Target, a helicase-associated domain-containing protein from Sinomonas atrocyanea (possibly a single domain of it): MNRDLHTRFGRDITGLPALRQQGEQEFAARANELSAFMRERDRAPEAAAAHDAAEARLGSWLDGQRAADRRGRLSPHRADALQGVLGRGWSSAR

Starting antibody Fv: VH: EVQLVESGGGLVQPGGSLRLSCAASGFTFSDYEMNWVRQAPGKGLEWVSYISANGDYIYYADSVKGRFTISRDNAKNSLYLQMNSLRAEDTAVYYCARVGDEGGPNIYFDHWGQGTLVTVSS VL: DIQLTQSPSSLSASVGDRVTITCQASQDIDNYLNWYQQKPGKAPKLLIYDASTLHTGVPSRFSGSGSGTDFTFTISSLQPEDIATYYCQQGGYSEIITFGGGTKVEIK

Backbone model:
């Protein structure tokens, strides 16, 4: 749970702060990349991709989201978005 | 003024037990994930254990699994490490460490206590 | 488990020198790499998180860069008070958190 909840709630009433809005835009961009990868390759990207640095970066990002979800750190809206792209059980450790 | 104060270290025989405590102040303890990290004399840092803010997620290094138990009491602003079946290899300074509050998946320790020394003498 | 290999294990440099320390991860960890300073007899102190973000109050002579597997920590102009051991650390890709072996920095 974020320790700045009261401060963020107050700023949310008058608009999103630039830093939080930037973080949401960055998540959305990576989620869009993931969705495109899934459509093209019909599989999740892997962090260990030896010959595709773009896949390796995207797979590494996804593994971070999986670990965050398993630790209870991932917001509900981000978890829902990734479940929508990857399906149920998307954050299970492999 | 975030403060973390460890206590409970001391000299113990192999096979013995100790309970470490970490008293937190200057922040809302229940909002933060907490860890124990240790450092044997003259050696590097070794992560020991993690506990989530509400206590629902707990993880251990392989070297301590089954012997150590991390816990927290959010009403008392306190983190604990119960150490059983102690071995000479467990001799170290034990630090409690707070995870920074950024909402991403990165785990980093933005505040550390001063440490408490545990000596397991053979 | 993700292993972190720091290089060098120790170094000596003169006041004012540029000091560079590297950390290599055994797999891509995006930018989830952090740097700590530890002076003798003291607790570690966070310097850099997310590979390149300076923690509040850290002097600007410290910097970090890199992503994926190769990360660099730099002191642009070494000061006498920078004598310490420096550690890289990863966390967030799994349930396991890992530190590098450390780099001891000394003044010539």
């Amino acid at each position: 749970m974020n320790r700045d909840l009261h401060t963020r709630f107050g700023r949310d009433i008058t608009g999103l702060p630039a830093l939080r809005q930037q973080g949401e835009q960055e998540f959305a961009a990576r989620a869009n990349e993931l969705s495109a990868f899934m459509r093209e390759r019909d599989r999740a990207p892997e962090a260990a991709a030896a010959h595709d640095a773009a896949e390796a970066r995207l797979g590494s990002w996804l593994d971070g989201q999986r670990a965050a979800d398993r630790r209870g750190r991932l917001s509900p809206h981000r978890a829902d978005a990734l479940q929508g792209v990857l399906g149920r059980g998307w954050s299970s450790a492999r | 003024e975030v403060q973390l104060v460890e206590s409970g270290g001391g000299l113990v025989q192999p096979g013995g037990s100790l309970r470490l405590s970490c008293a937190a102040s200057g922040f809302t303890f229940s909002d933060y994930e907490m860890n124990w990290v240790r450092q044997a004399p003259g050696k590097g840092l070794e992560w020991v254990s993690y506990i989530s803010a509400n206590g629902d997620y707990i993880y251990y290094a392989d070297s301590v699994k089954g012997r150590f138990t991390i816990s927290r009491d959010n009403a008392k602003n306190s983190l604990y490490l119960q150490m059983n079946s102690l071995r000479a290899e467990d001799t170290a300074v034990y630090y409690c460490a707070r995870v920074g509050d950024e909402g991403g998946p990165n785990i980093y320790f933005d505040h550390w206590g001063q440490g408490t020394l545990v000596t397991v003498s053979s | 488990d993700i292993q972190l290999t720091q290089s060098p294990s120790s170094l000596s440099a003169s006041v004012g020198d540029r000091v560079t320390i590297t950390c290599q991860a055994s797999q891509d960890i995006d930018n989830y790499l952090n740097w700590y300073q530890q002076k003798p007899g003291k607790a570690p102190k966070l310097l850099i998180y997310d590979a390149s973000t300076l923690h509040t109050g850290v002097p600007s002579r410290f910097s970090g860069s890199g992503s994926g597997t190769d990360f660099t920590f730099t002191i642009s102009s070494l000061q006498p008070e920078d004598i310490a051991t420096y550690y890289c650390q990863q966390g967030g890709y799994s349930e396991i958190i890992t530190f590098g072996g450390g780099t001891k920095v000394e003044i010539k």

The site is largely helical, centered on the target's stretch from A56 to R71 and including R20, with R8, F9, A47, G72 and R73 in loops. Binder residues are marked HC (heavy chain) or LC (light chain) and numbered sequentially along each chain; unmarked residues belong to the target.

All structures and binding outcomes here are predictions from modelled interfaces, not measurements. Each step is compared with the parent sequence, the best design up to that point. The starting design has no reliable pose on the target.

## Step 1: HC 33 and 101

What happens with E to D at HC position 33 and D to G at HC position 101? Predicted affinity rises, and this becomes the parent sequence. HC D33, in CDR-H1, forms a salt bridge with R73, a natural pairing of opposite charges. HC G101, in CDR-H3, only grazes R8. There are no dependable earlier contacts to compare, and this step cannot apportion the credit.

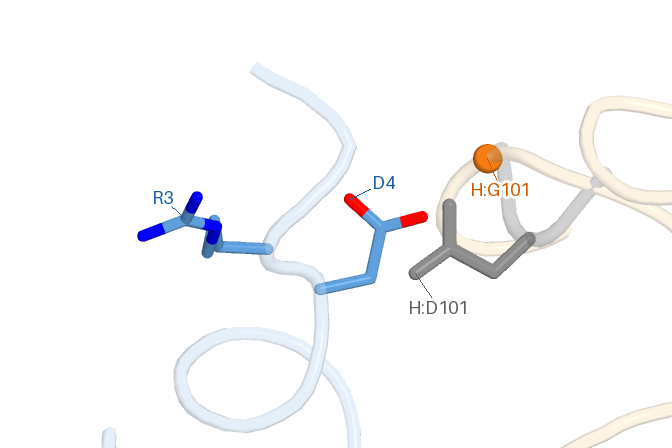
D to G at HC position 101 near target R3 and D4, with the old side chain gray, the new one orange and target residues blue. In every panel, a dashed line is a polar contact in that particular model; only those that persist from model to model count as bonds in the text.

## Step 2: HC 50 and LC 49

How does the design respond to Y to P at HC position 50 and Y to L at LC position 49? The modelled interface deteriorates, so the parent sequence stays. HC Y50, in CDR-H2, rests against R71, while proline makes no lasting contact. Neither does the framework residue at LC 49, before or after.

The pose shifts: HC G100 gains a backbone hydrogen bond to R73, but HC Y57 leaves G72, HC Y59 loses its bond to the R70 backbone, and LC D28 leaves A56. Losing the ring beside R71 is a plausible, unproven cause.

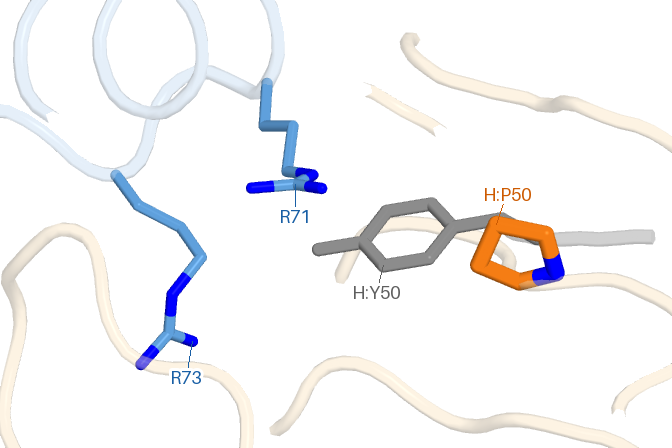
Y to P at HC position 50, with target R71 and R73.

## Step 3: HC 33 and LC 30

What follows from D to E at HC position 33 and D to N at LC position 30? Predicted affinity falls, and neither mutation is kept. HC E33 still pairs with R73 and also packs against it. In CDR-L1, neutral LC N30 gives up the salt bridge to R30 and packing on S60 and W61, keeps its backbone bond to S60, and bonds to the R57 backbone.

LC D28 gains a bond to S60, but backbone bonds from HC G104 to R73 and LC G91 to R71 disappear. Either mutation could be responsible.

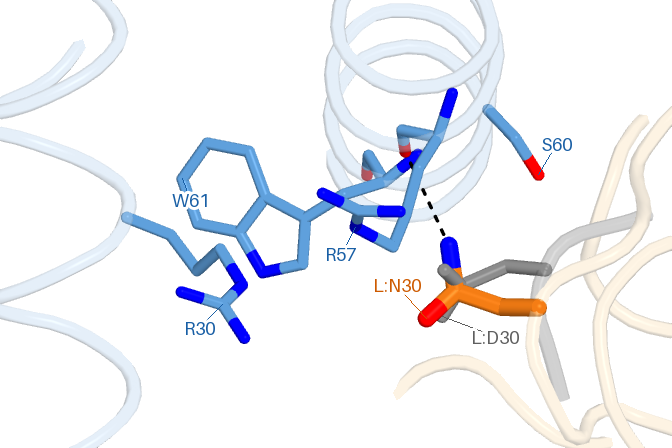
D to N at LC position 30, with target R30, R57, S60 and W61.

## Step 4: HC 59 and LC 94

What do Y to F at HC position 59 and S to T at LC position 94 do? The variant is a poorer predicted binder, lacks a reliable pose and is dropped. In the parent sequence, HC Y59 hydrogen-bonds to the R70 backbone, and the backbone of LC S94, in CDR-L3, bonds to R71. Phenylalanine lacks tyrosine's hydroxyl, and threonine adds a branch beside the backbone, so either could disturb these neighboring contacts.

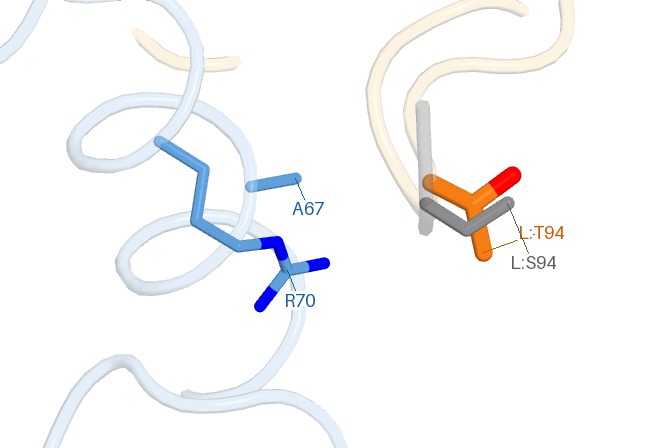
S to T at LC position 94, with target A67 and R70.

## Step 5: HC 50 and 105

Where do Y to L at HC position 50 and P to R at HC position 105 lead? Predicted affinity decreases sharply, no trustworthy pose remains, and both are discarded. HC Y50 packs against R71 in the parent sequence, and HC P105, in CDR-H3, sits against G64. A glycine in a helix leaves room for a compact ring to approach closely. Arginine may be too long there, and adds positive charge near an arginine-rich surface, though its effect is not isolated.

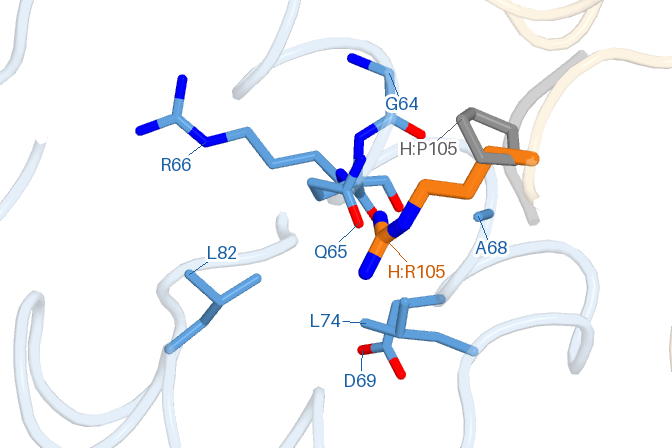
P to R at HC position 105, laid onto the earlier design's pose, with target residues including G64, Q65, A68 and D69.

## Step 6: LC 49 and 94

What comes of Y to R at LC position 49 and S to P at LC position 94? The design is far less likely to bind, by the model, and has no dependable pose; the parent sequence stands. LC Y49 has no stable contact to lose, whereas LC S94 bonds to R71 through its backbone. Proline restricts backbone shape and may spoil that bond, but the added framework charge could also matter.

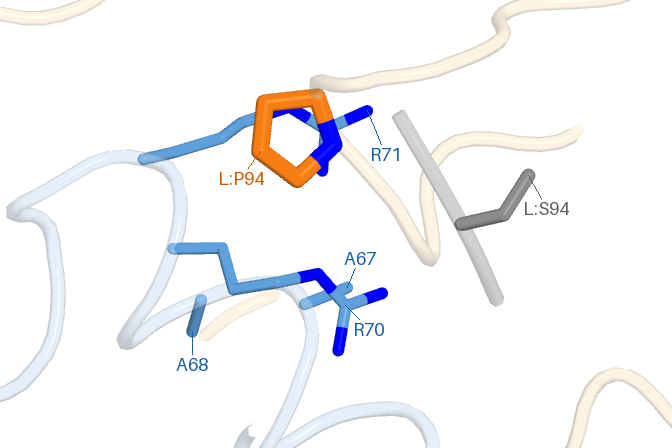
S to P at LC position 94, laid onto the earlier design's pose, with target A67, A68, R70 and R71.

## Step 7: LC 93

What does Y to I at LC position 93 do? Predicted affinity increases greatly, making this the new parent sequence. LC Y93, in CDR-L3, packs against A47 and D63 and hydrogen-bonds to D63. Isoleucine retains only the packing on D63, so the contacts alone do not explain the gain. A smaller, branched side chain may let the loop settle more comfortably against the helix.

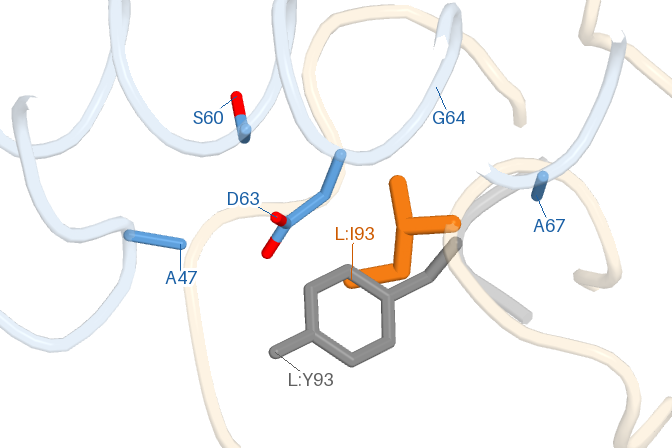
Y to I at LC position 93, with target A47, S60, D63, G64 and A67.

## Step 8: HC 101

How does G to D at HC position 101 fare? Predicted affinity is about the same, and glycine stays. HC G101 has no persistent contact in this parent sequence. Aspartate touches R11, while HC G103 and HC G104 lose their backbone bonds to R73. Since restoring the starting residue matters so little, HC D33 may have been the more useful mutation in step 1, although the background has since changed.

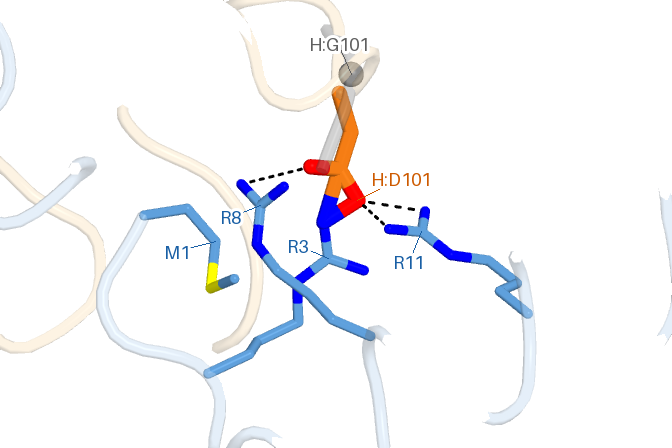
G to D at HC position 101, with target M1, R3, R8 and R11.

## Step 9: HC 33 and LC 96

What is the effect of D to E at HC position 33 with I to L at LC position 96? The modelled interface deteriorates, and the pair is set aside. HC E33 keeps the salt bridge to R73, packs against it and also pairs with R8. LC 96, in CDR-L3, only brushes R71 with either residue. The added contacts do not explain the decline. Both steps that restore glutamate fare worse, hinting that the shorter acid fits better, but neither tests it alone.

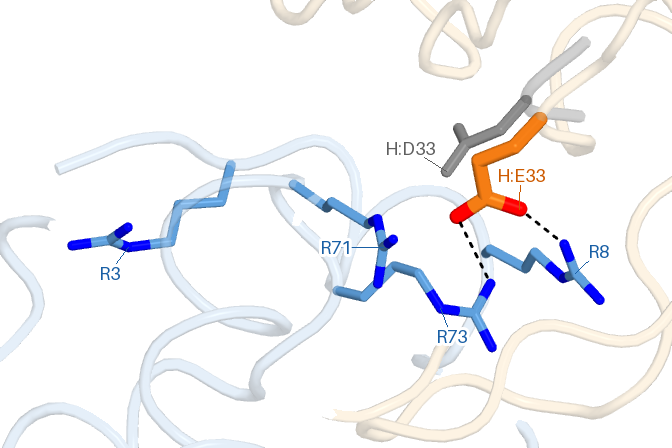
D to E at HC position 33, with target R3, R8, R71 and R73.

## Step 10: LC 94

What happens with S to N at LC position 94? The modelled interface is essentially as good as before, and serine is retained. Asparagine preserves the backbone bond to R71, although LC G91 loses its own. A bond made by the backbone can survive a side-chain swap, provided the loop keeps a suitable shape.

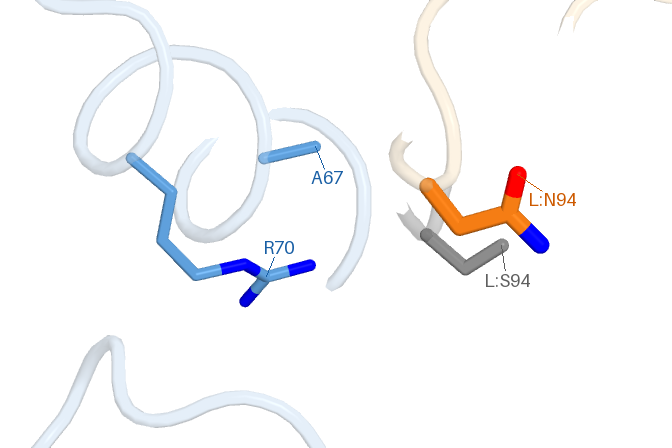
S to N at LC position 94, with target A67 and R70.

## Step 11: LC 30 and 32

How do D to N at LC position 30 and Y to W at LC position 32 play out? The result is a better predicted binder, and both enter the parent sequence. LC N30 trades salt bridges with R30 and R57 for packing on W61, and still hydrogen-bonds to S60. LC Y32 rests on G64, while the larger tryptophan covers W61 as well. HC D33 gains a salt bridge with R8, and LC I93 leaves D63.

Broader aromatic packing may outweigh the lost charge pairs. LC N30 also appears in the unfavorable step 3, which points tentatively to tryptophan, but neither mutation is isolated.

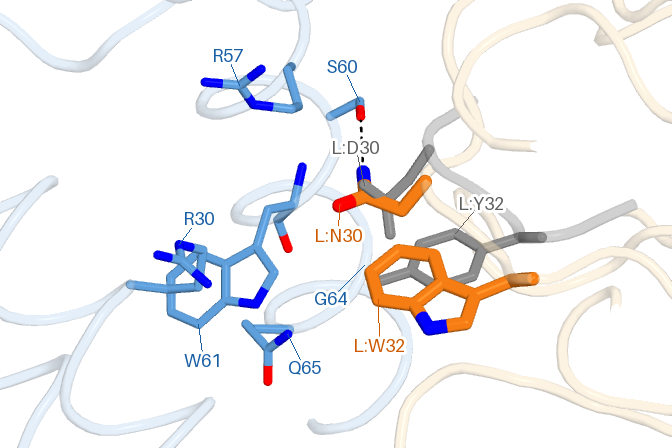
D to N at LC position 30 and Y to W at LC position 32, with target R30, R57, S60, W61, G64 and Q65.

## Step 12: HC 57

What does Y to K at HC position 57 change? Predicted affinity holds roughly level, and the parent sequence is unchanged. HC Y57, in CDR-H2, lies across R70, R71 and G72, while lysine touches only R71. The HC D33 bridge to R8 and a backbone bond from HC G104 to R73 also go. These losses cost little, suggesting that this ring is replaceable.

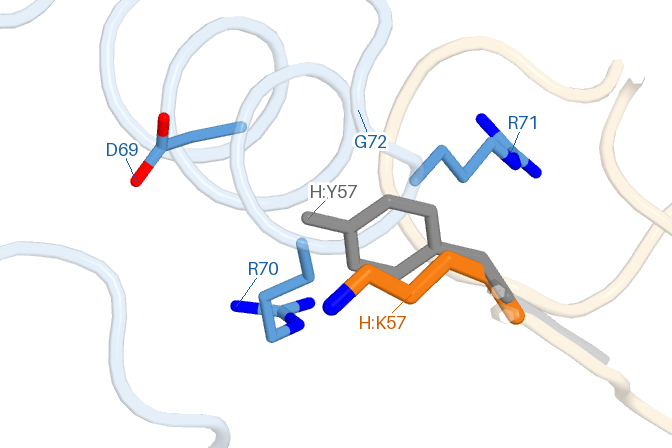
Y to K at HC position 57, with target D69, R70, R71 and G72.

## Step 13: HC 50

What follows from Y to L at HC position 50 alone? Predicted affinity decreases, so tyrosine stays. Leucine fails to maintain the packing on R71, and LC E95 loses its backbone bond to the same arginine. New contacts between HC D31 and R11 do not compensate. An aromatic face suits arginine's flat, charged end, and its loss could contribute to the declines in steps 2 and 5 too.

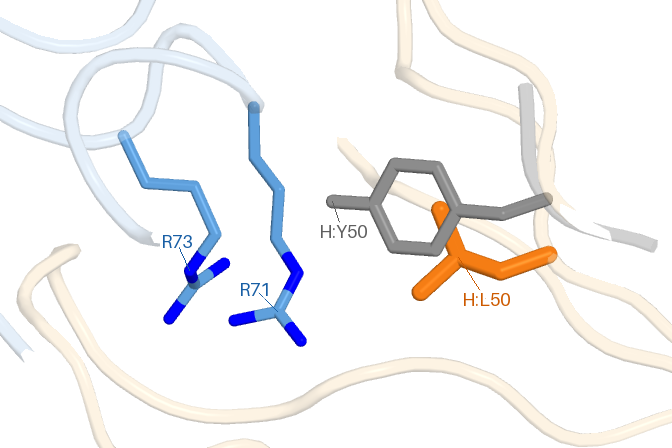
Y to L at HC position 50, with target R71 and R73.

## Step 14: LC 92 and 94

What do G to P at LC position 92 and S to N at LC position 94 bring? The design is less likely to bind, by the model, and is not carried forward. LC G92, in CDR-L3, lightly touches G64 and A67; proline adds only faint contact with D63 and R71. LC N94 loses the backbone bond to R71, merely skimming A67 and R70, and HC G100 loses its bond to R73. Asparagine is tolerated in step 10, so proline reshaping the loop is the likelier cause.

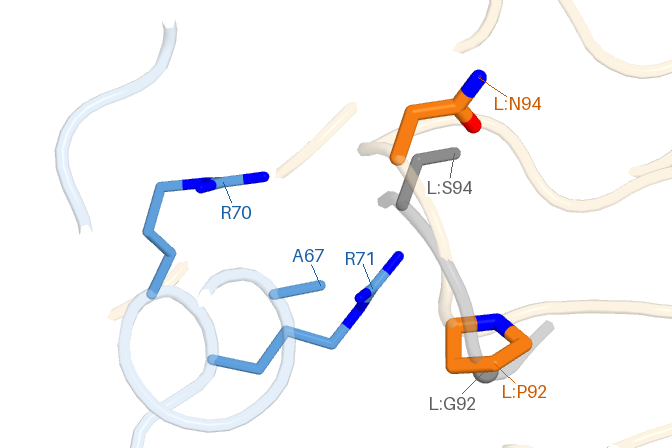
G to P at LC position 92 and S to N at LC position 94, with target A67, R70 and R71.

## Step 15: LC 92

How does the design take G to L at LC position 92? Predicted affinity falls steeply, and glycine remains. Leucine packs against G64, which glycine only grazes, but LC E95 loses its backbone bond to R71 and HC D33 its bridge to R8. Together with step 14, this suggests that the loop needs glycine's small size or backbone freedom here.

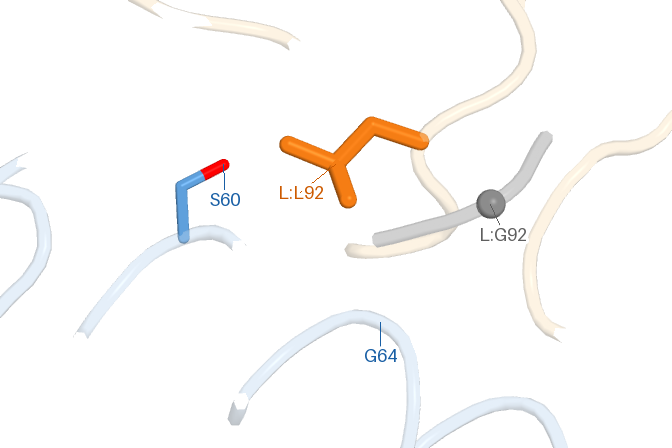
G to L at LC position 92, with target S60 and G64.

## Step 16: HC 100 and 103

What results from G to Y at HC position 100 and G to Q at HC position 103? Predicted affinity hardly moves, and neither is adopted. HC Y100 keeps the backbone bond to R73. HC Q103 exchanges its bond for packing on S75, while HC G101 picks one up to R73. The HC D33 bridge to R8 is lost. CDR-H3 seems able to accommodate larger residues by redistributing its backbone bonds.

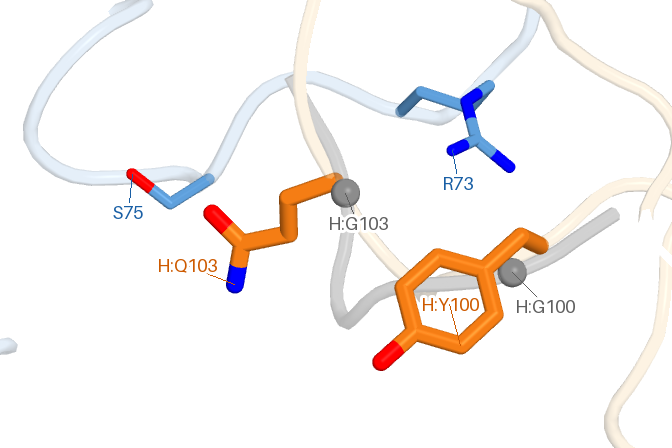
G to Y at HC position 100 and G to Q at HC position 103, with target R73 and S75.

## Step 17: LC 95

What does E to I at LC position 95 do? The variant is about as likely to bind, by the model, so the parent sequence stays. Isoleucine loses this CDR-L3 residue's salt bridge with R70, but keeps the packing there and the backbone bond to R71, and adds packing on R71. LC D28 gains a bridge to R57 as HC D33 loses its bridge to R8. Packing and backbone position may matter more here than charge.

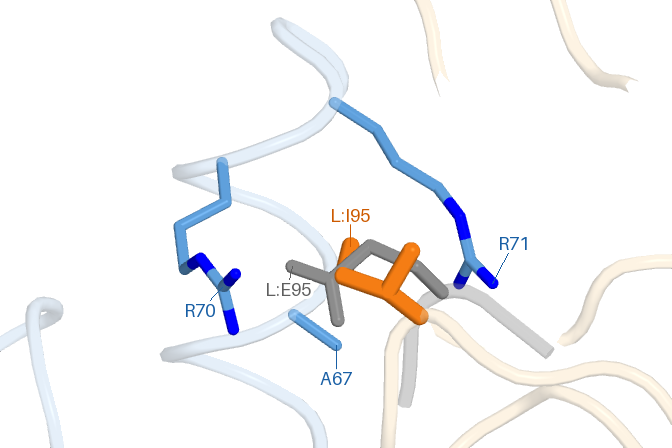
E to I at LC position 95, with target A67, R70 and R71.

## The best design

The design from step 11 is the best overall: VH: EVQLVESGGGLVQPGGSLRLSCAASGFTFSDYDMNWVRQAPGKGLEWVSYISANGDYIYYADSVKGRFTISRDNAKNSLYLQMNSLRAEDTAVYYCARVGGEGGPNIYFDHWGQGTLVTVSS VL: DIQLTQSPSSLSASVGDRVTITCQASQDINNWLNWYQQKPGKAPKLLIYDASTLHTGVPSRFSGSGSGTDFTFTISSLQPEDIATYYCQQGGISEIITFGGGTKVEIK

It carries HC D33 and G101 with LC N30, W32 and I93. It is a far better predicted binder than the start, with a confidently modelled interface.

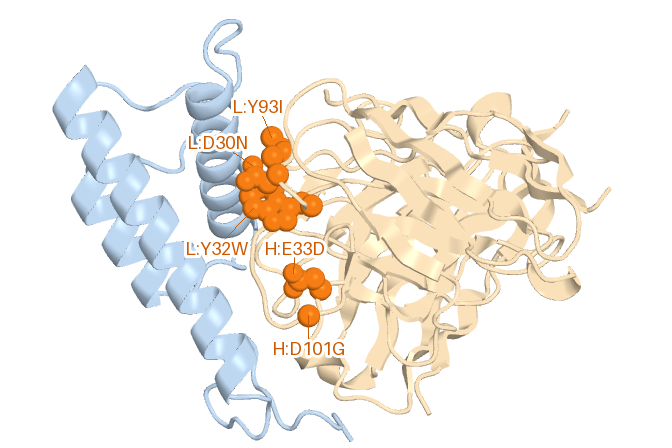
The whole final complex, with the target pale blue, the binder pale orange and side chains that differ from the start as orange spheres.

## What this target wants

The predictions favor a binder that surrounds R71 and R73. R71 takes packing from HC Y50, where an aromatic ring seems needed, and backbone bonds from LC G91, S94 and E95. R73 takes an acid at HC 33, probably best as aspartate, and backbone bonds from CDR-H3. HC I107 packs against both arginines. HC Y59 bonds to the R70 backbone and HC E102, never varied, pairs with R20.

Along the helix from S60 to A68, the model favors close fit: isoleucine over tyrosine at LC 93, glycine at LC 92, and LC N30 together with LC W32 against W61. HC P105 rests on G64 and A68. HC 57, 100, 101 and 103 and LC 95 tolerate the substitutions tried, as LC 94 does asparagine on its own.

The predictions argue against bulk at LC 92 and losing the ring at HC 50. Less certainly, because they come in pairs, they also disfavor prolines at LC 92 or 94, arginines at HC 105 or LC 49, and HC F59 with LC T94. Despite the target's many arginines, an extra salt bridge does not by itself signal higher predicted affinity.